Variants of a minibinder against a Streptomyces mobilization protein

The target is a mobilization protein from Streptomyces, possibly a single domain of it, with the sequence: MGEERQIGDADLMDIARDEARARALRKSLQRLADNPSGNGALQEMAREVLAGRVGLREALRVGAYSDALGERIAQARQEYEQQSPEERERQRAEAERYLEAQRAEIEQERQEAAERSRGAHHRPRHSGHDWKL

The starting binder is a 65-residue minibinder: SPPPSALSPPERVVAQVIFEILLDDPEDPLRRRKRYLRRNLEFILSLSEDKPRKRRIAEAIIAAP

Modelled complex:
């Protein structure tokens, strides 16, 4: 099976609004797509979106996908409601740390790209234009 | 350690974005989802930045005929 071009972070910027969220979303979809023990409809949804065959907004209108998502979220809400305020705050902080980690990755890549561009942009001295052509 | 049914950090990001999409999608049939949205509102907000805006939008959807 030829692999269709997978969407990149930029394809998710419209929805995610920033690079860190776009990356987190794309990685999250990859984890859903790679989870064989998870919900089959969610796995299929993630694969279809990552392949670019359907947009995420359109995918959420597919009944099987939205039903599977609703069930997963209902389970998590029930756990959340049974948790203490302290546990709820720990989960919130955990999610913030995950996004912060994505931001750190992006910043590191930006710095490495800038260093690579600086190396590629160093101008060789030239002694005139006799040899330029 | 969190139970297996809790949302992992990646899953929380997906849930955040999906709820934002559902709140923005005027063509989404929301009747069953109004019940889910009402039941999950505090959970959705617990995952989210910009809680005041998202609360306003969700409450408007819940109140709509």
């Amino acid at each position: 099976m030829g692999e269709e071009r997978q969407i990149g972070d930029a394809d998710l910027m419209d929805i995610a609004r920033d690079e860190a969220r776009a990356r987190a979303l794309r990685k999250s979809l990859q984890r859903l797509a790679d989870n064989p023990s998870g919900n089959g409809a969610l796995q299929e949804m993630a694969r279809e979106v990552l392949a670019g065959r359907v947009g995420l907004r359109e995918a959420l209108r597919v009944g099987a996908y939205s039903d599977a998502l609703g069930e997963r979220i209902a389970q998590a809400r029930q756990e959340y409601e049974q948790q203490s305020p302290e546990e709820r705050e720990r989960q919130r902080a955990e999610a913030e740390r995950y996004l912060e980690a994505q931001r750190a990755e992006i910043e590191q890549e930006r710095q490495e790209a800038a260093e690579r561009s600086r190396g590629a942009h160093h101008r060789p001295r030239h002694s005139g234009h006799d040899w330029k052509l | 350690s969190p139970p297996p049914s809790a949302l992992s950090p990646p899953e929380r990001v997906v849930a955040q974005v999906i709820f934002e999409i559902l709140l923005d999608d005027p063509e989404d049939p929301l009747r069953r989802r109004k019940r889910y949205l009402r039941r999950n509102l505090e959970f959705i907000l617990s995952l989210s930045e910009d809680k005041p805006r998202k609360r306003r939008i969700a409450e408007a959807i819940i109140a709509a005929p």

The site is mostly helical. The target offers hydrophobic side chains, including Ile15, Leu25, Leu56, Leu60, Leu69 and Ile73, along with arginines such as Arg21, Arg57, Arg61, Arg72 and Arg77. All structures here are models, and the effects on binding are computed estimates, untested by experiment.

With P10I, the binder is predicted to bind less tightly than the starting design. Binder Pro10, early in the first helix, rests against target Ser28, Arg31 and Tyr98, and its backbone hydrogen-bonds to Ser28. The isoleucine variant cannot be placed reliably. Proline's compact ring may suit this helix start better than a branched side chain does. The starting design stays.

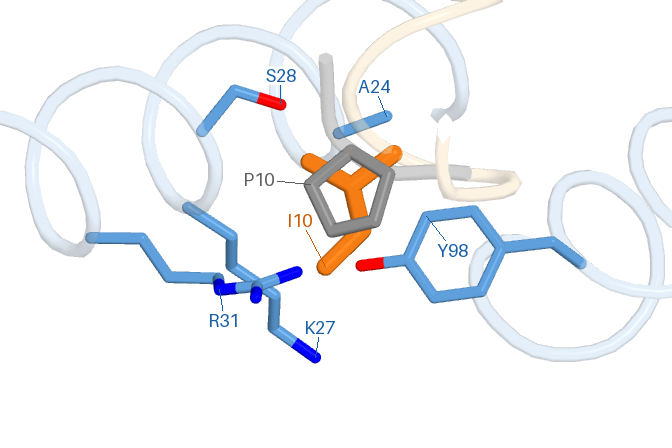
P10I is shown with the old side chain in gray, the new one in orange, and target Ala24, Lys27, Ser28, Arg31 and Tyr98 in blue. Only one of the repeated predictions is pictured each time, with dashes for its possible hydrogen bonds; a bond that most other predictions lack is treated as absent in the text.

Introduce S5G and what you get is a large improvement in predicted binding. This binder loop residue gives up a hydrogen bond to target Glu79 but keeps its backbone bond to target Arg72. Binder Asn40 also replaces Phe19 against target Ile73. These contacts do not explain so large a gain. The variant becomes the best design so far.

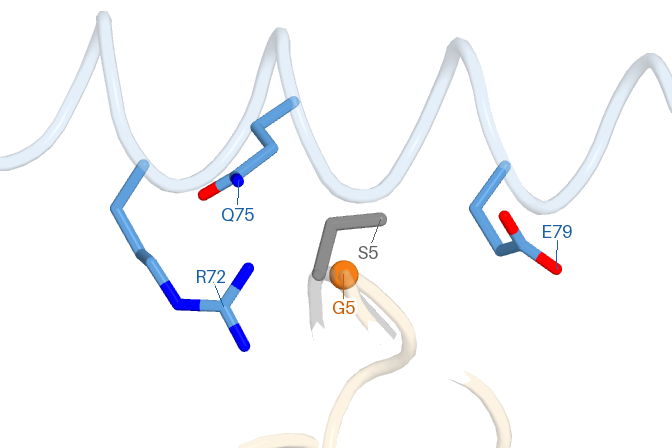
S5G is shown with target Arg72, Gln75 and Glu79.

Predicted affinity for E11K is severely compromised. Binder Glu11, in the first helix, forms a salt bridge with target Arg72, and with lysine there is no dependable model of the complex. Reversing the charge probably turns attraction into repulsion. Glu11 stays.

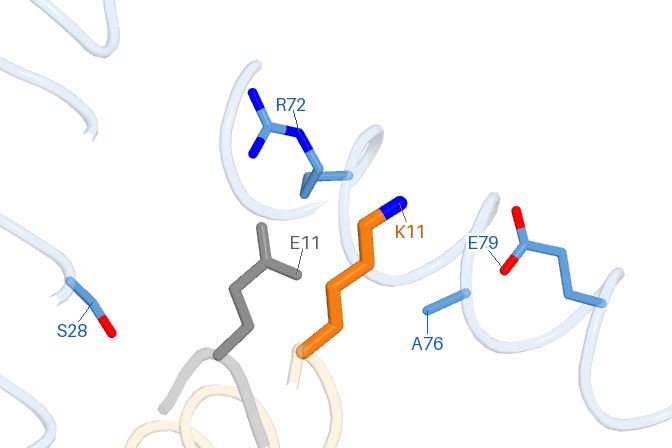
E11K is shown with target Ser28, Arg72, Ala76 and Glu79.

With R32M, the modeled binder appears to hold the target less tightly. Binder Arg32, in the second helix, only grazes target Leu60, Arg61 and Ser66, and methionine finds no lasting partner. Target Ile73 also trades binder Asn40 back for Phe19. Such light contacts leave the cause unclear, and the mutation is dropped.

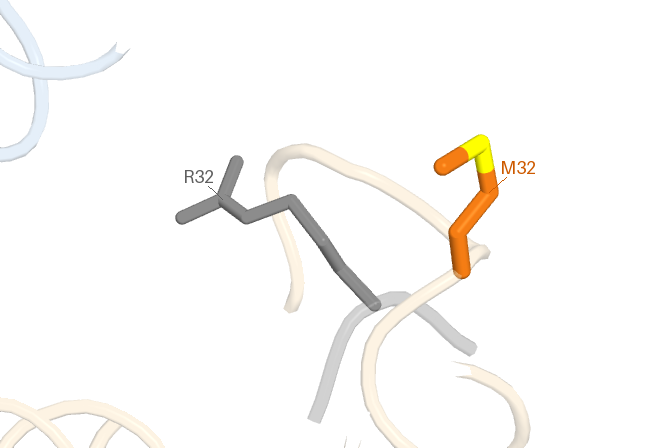
R32M is shown with the old binder laid onto the new pose and no target residue near enough to draw.

Introduce R12N/E20L and the result is a steep decline in predicted binding. In the binder's first helix, Arg12 lies against target Ala95 and Glu20 forms a salt bridge with target Arg21. The variant's placement is too uncertain to read contacts from. Losing the charge pair is a plausible cause, though the two mutations are not tested separately. Neither is kept.

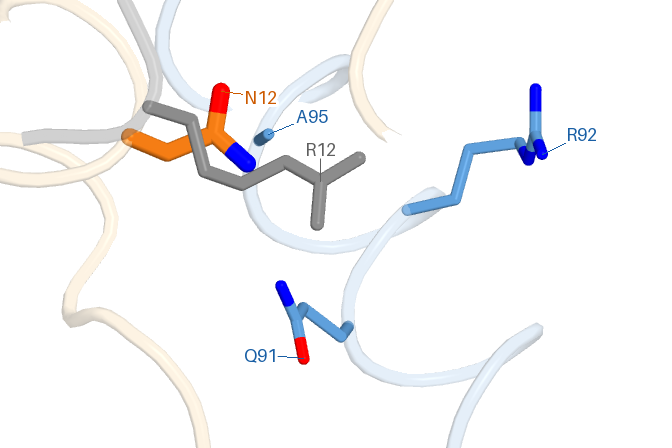
R12N is shown with target Gln91, Arg92 and Ala95.

Computed affinity for V14L/D28I is improved. Binder Leu14, in the first helix, keeps valine's contact with target Leu25. In the binder's connecting loop, Asp28 only brushes target Arg61, whereas Ile28 settles against target Leu60, plausibly burying more hydrophobic surface. Binder Gln16 and Asp25 also gain polar contacts with target Arg21 and Arg57, respectively. Either mutation could be responsible, and both are carried forward.

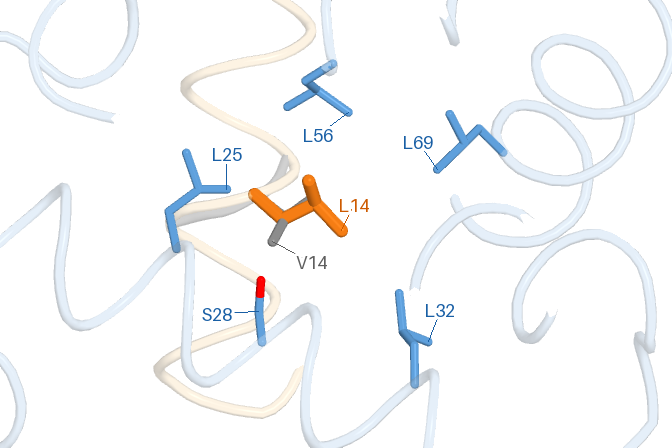
V14L is shown with target Leu25, Ser28, Leu32, Leu56 and Leu69.

With P9M/V17A, the binder is expected to bind far less tightly. In its first helix, Met9 meets the same target residues as proline: Glu94, Ala95 and Tyr98. Binder Ala17 keeps target Leu25 but no longer reaches Ile15, and target Arg21 loses its contacts with binder Val13, Gln16 and Glu20. The smaller side chain at 17 may loosen the middle of the helix, although methionine could contribute. The pair is discarded.

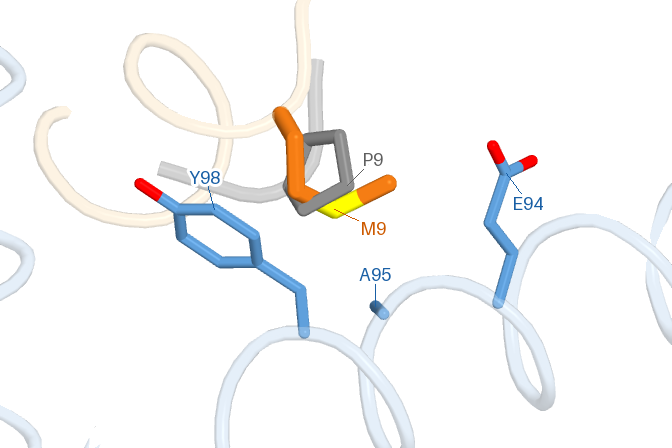
P9M is shown with target Glu94, Ala95 and Tyr98.

Introduce L14Q/F43L and there is no real shift in predicted binding. Binder Gln14 still touches target Leu25 and adds a hydrogen bond to Ser28. In the binder's second helix, Leu43 covers the same target patch as phenylalanine (Ile73, Ala76, Arg77 and Tyr80), which suggests that an aromatic ring is optional. The best design so far stands.

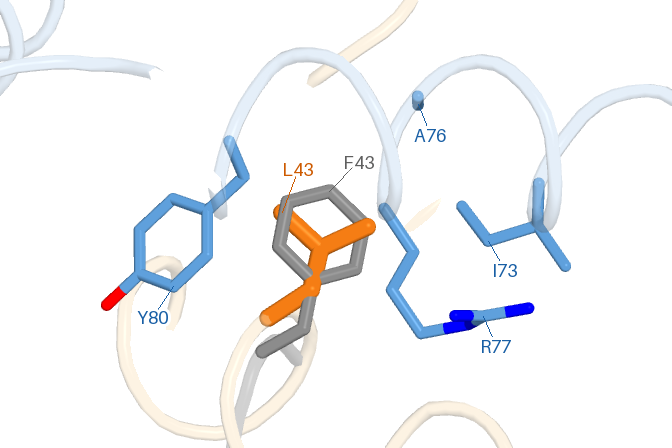
F43L is shown with target Ile73, Ala76, Arg77 and Tyr80.

Modeled affinity for P3T/G5D is essentially unaltered. In the binder's opening loop, Thr3 loses proline's contact with target Glu79, while Asp5 lacks glycine's backbone bond to target Arg72 and only skims Glu79. The earlier gain at position 5 therefore may not depend on glycine specifically. Neither mutation is adopted.

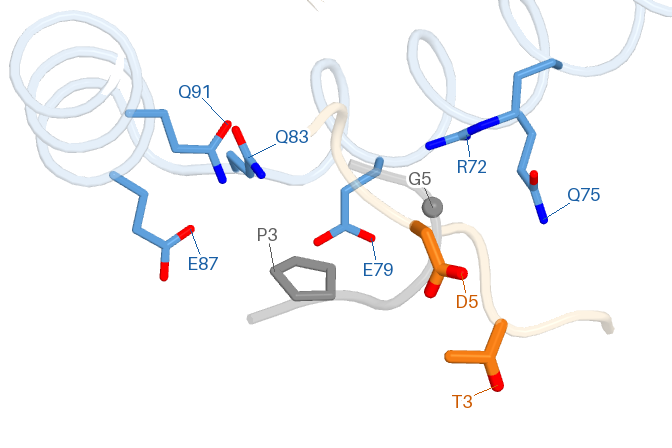
P3T/G5D is shown with target Arg72, Gln75, Glu79, Gln83, Glu87 and Gln91.

With R12Q/I28L, the binder is predicted to bind about as tightly. Binder Gln12 makes only glancing contact with target Gln91 and Ala95, where arginine rested on Ala95. Binder Leu28 keeps target Leu60 and adds Arg61, so either aliphatic side chain seems to serve. The tolerance at 12 hints that E20L mattered in R12N/E20L, though glutamine is not asparagine. The variant is set aside.

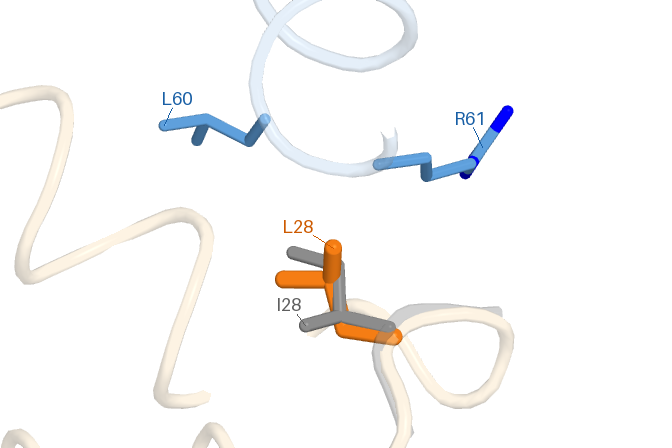
I28L is shown with target Leu60 and Arg61.

Introduce L7F/I18V and computed binding hardly moves. In the binder's opening loop, Phe7 extends leucine's contact with target Ala76 to Arg72 and Ile73. In its first helix, the shorter Val18 keeps target Leu60 but loses Leu69. A gain and a loss may cancel, or both may be minor. The best design so far is unchanged.

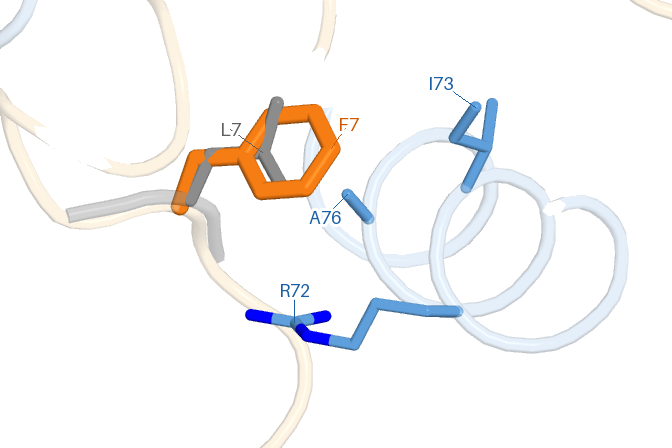
L7F is shown with target Arg72, Ile73 and Ala76.

Expected affinity for P9H/R39Q is about the same. Binder His9 lies against target Glu94, Ala95 and Tyr98, as proline does. In the second helix, binder Arg39 scarcely meets target Arg77, while Gln39 hydrogen-bonds to it through the backbone. Position 9 seems to accept a larger residue, which adds to the suspicion that V17A drove the earlier decline. Neither mutation is retained.

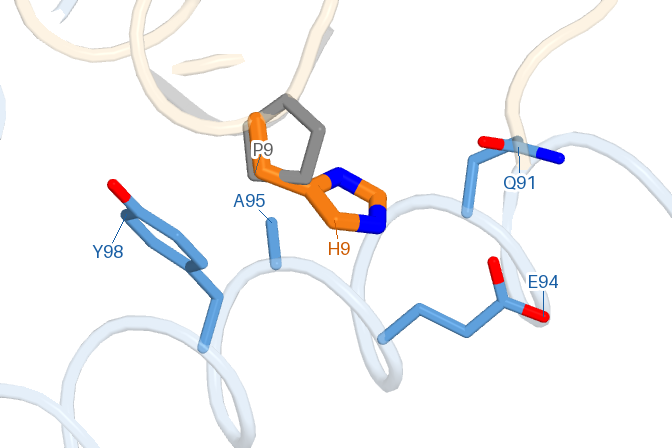
P9H is shown with target Gln91, Glu94, Ala95 and Tyr98.

With E27S/I44L, the modeled binder appears to bind more tightly. At binder loop position 27, a salt bridge with target Arg61 becomes a hydrogen bond, and position 44 in the second helix remains at the fringe of target Ile73. Elsewhere, binder Ile18 reaches target Ile73, binder Tyr36 reaches target Leu60, and binder Arg32 bonds to the backbone of target Arg61. The benefit may come from this wider adjustment. Both mutations join the best design so far.

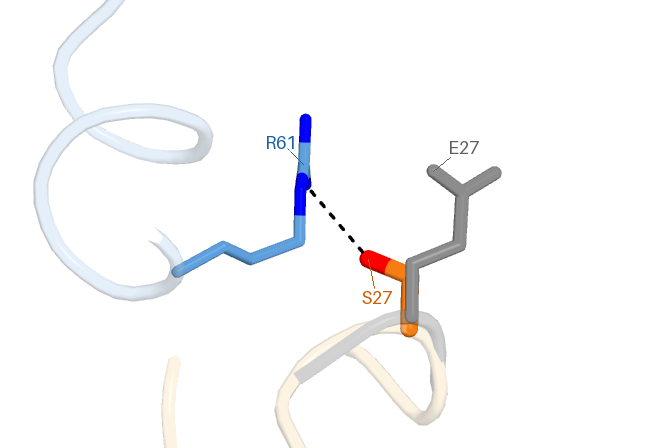
E27S is shown with target Arg61.

Introduce I18V/R35K and what you get is little change in predicted binding. Binder Val18 holds target Leu60 but lets go of Leu69 and Ile73. In the second helix, binder Lys35 does not maintain arginine's salt bridge with target Asp67. These contacts seem dispensable here, although binder Ile21 regains target Ile15 and may compensate. The pair is left out.

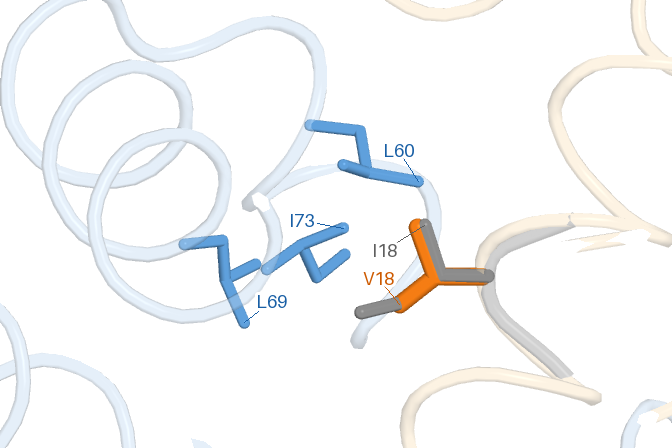
I18V is shown with target Leu60, Leu69 and Ile73.

Predicted affinity for L14D/F43G is heavily compromised. Binder Leu14 sits against target Leu25 and Leu56. Aspartate loses Leu56 and hydrogen-bonds to target Ser28 and Tyr65, but it brings a charge into largely hydrophobic surroundings. Binder Gly43 has no side chain to cover phenylalanine's patch and retains only faint contact with target Ile73 and Arg77. Both changes are plausibly costly, and neither is kept.

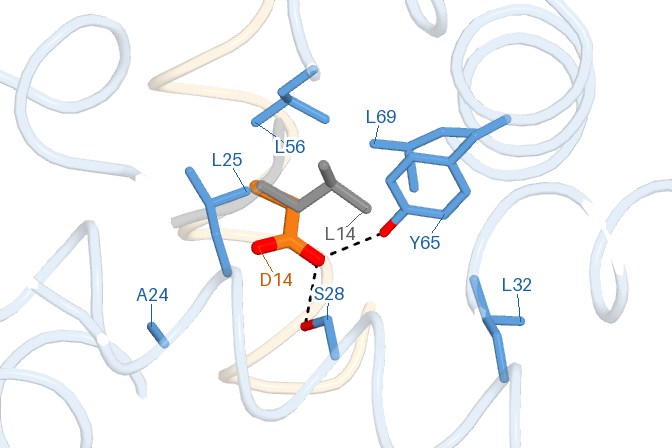
L14D is shown with target Leu25, Ser28, Leu32, Leu56, Tyr65 and Leu69.

With R32I/Y36I, the binder is computed to bind more tightly. In its second helix, Ile32 gives up arginine's hydrogen bonds to target Leu60, Arg61 and Ser66 but still leans on Ser66. Binder Ile36 loses tyrosine's hydrogen bonds and its packing against target Leu60 and Ile73, keeping only Gly70. Meanwhile, binder Glu20 gains a salt bridge with target Arg17, and binder Pro29 meets target Arg61. Shorter side chains may seat the helix better, but since R32M alone ranked worse, removing arginine is not a sufficient explanation. Both mutations are carried forward.

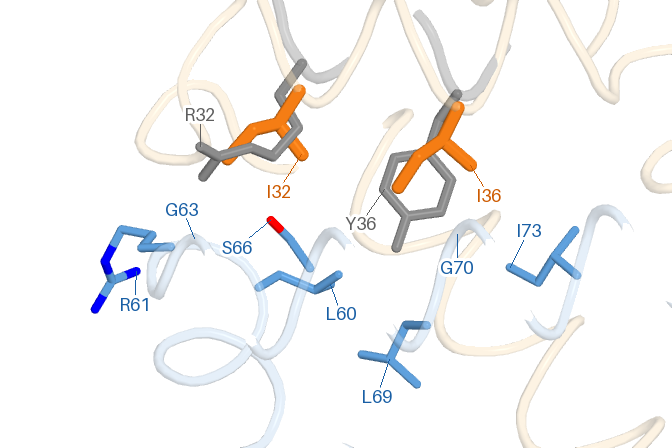
R32I/Y36I is shown with target Leu60, Arg61, Ser66, Gly70 and Ile73.

Introduce A6E and modeled binding stays about level. Binder Glu6 keeps the loop's backbone bond to target Arg72, adds a hydrogen bond to target Gln83 and touches Gln91. It also approaches the like charge of target Glu94, which may offset those gains. Ala6 stays.

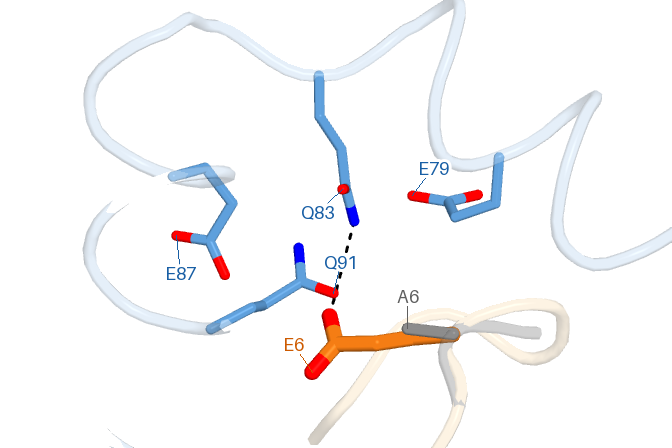
A6E is shown with target Glu79, Gln83, Glu87 and Gln91.

The highest-ranked design carries S5G/V14L/E27S/D28I/R32I/Y36I/I44L. It has a confidently modeled interface and is predicted to bind far better than the start. Its sequence is: SPPPGALSPPERVLAQVIFEILLDDPSIPLRIRKRILRRNLEFLLSLSEDKPRKRRIAEAIIAAP

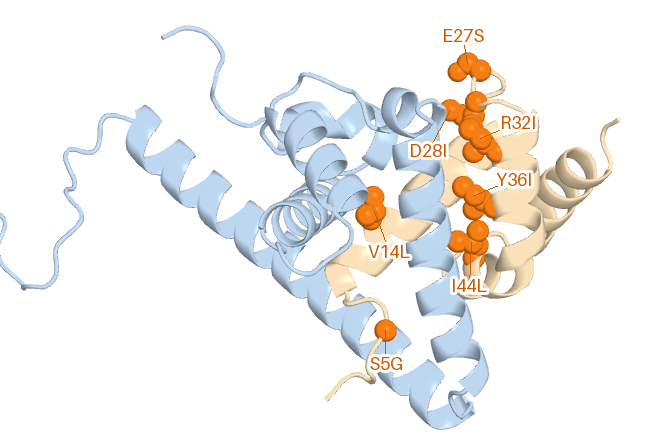
The final complex is shown with the target in pale blue, the binder in pale orange, and side chains that differ from the start as orange spheres.

The predictions favor a binder whose first helix lays aliphatic side chains at 14, 17, 18 and 21 across target Ile15, Leu25, Leu56 and Leu60, although glutamine at 14 and valine at 18 appear tolerated. They also favor binder Pro10, Glu11 opposite target Arg72, and probably Glu20 opposite target Arg17 and Arg21. Glycine is preferred to serine at binder position 5, and position 43 appears to want a substantial hydrophobic residue, phenylalanine or leucine, against target Ile73 and Tyr80. An aliphatic residue at 28 beside target Leu60, Ser27 with Leu44, and isoleucines at 32 and 36 also rank well, though only paired mutations support them.

The models argue against isoleucine at binder position 10, lysine at 11 and methionine alone at 32. On the evidence of pairs, they also discourage removing the acid at 20, placing one at 14, and cutting back to alanine at 17 or glycine at 43.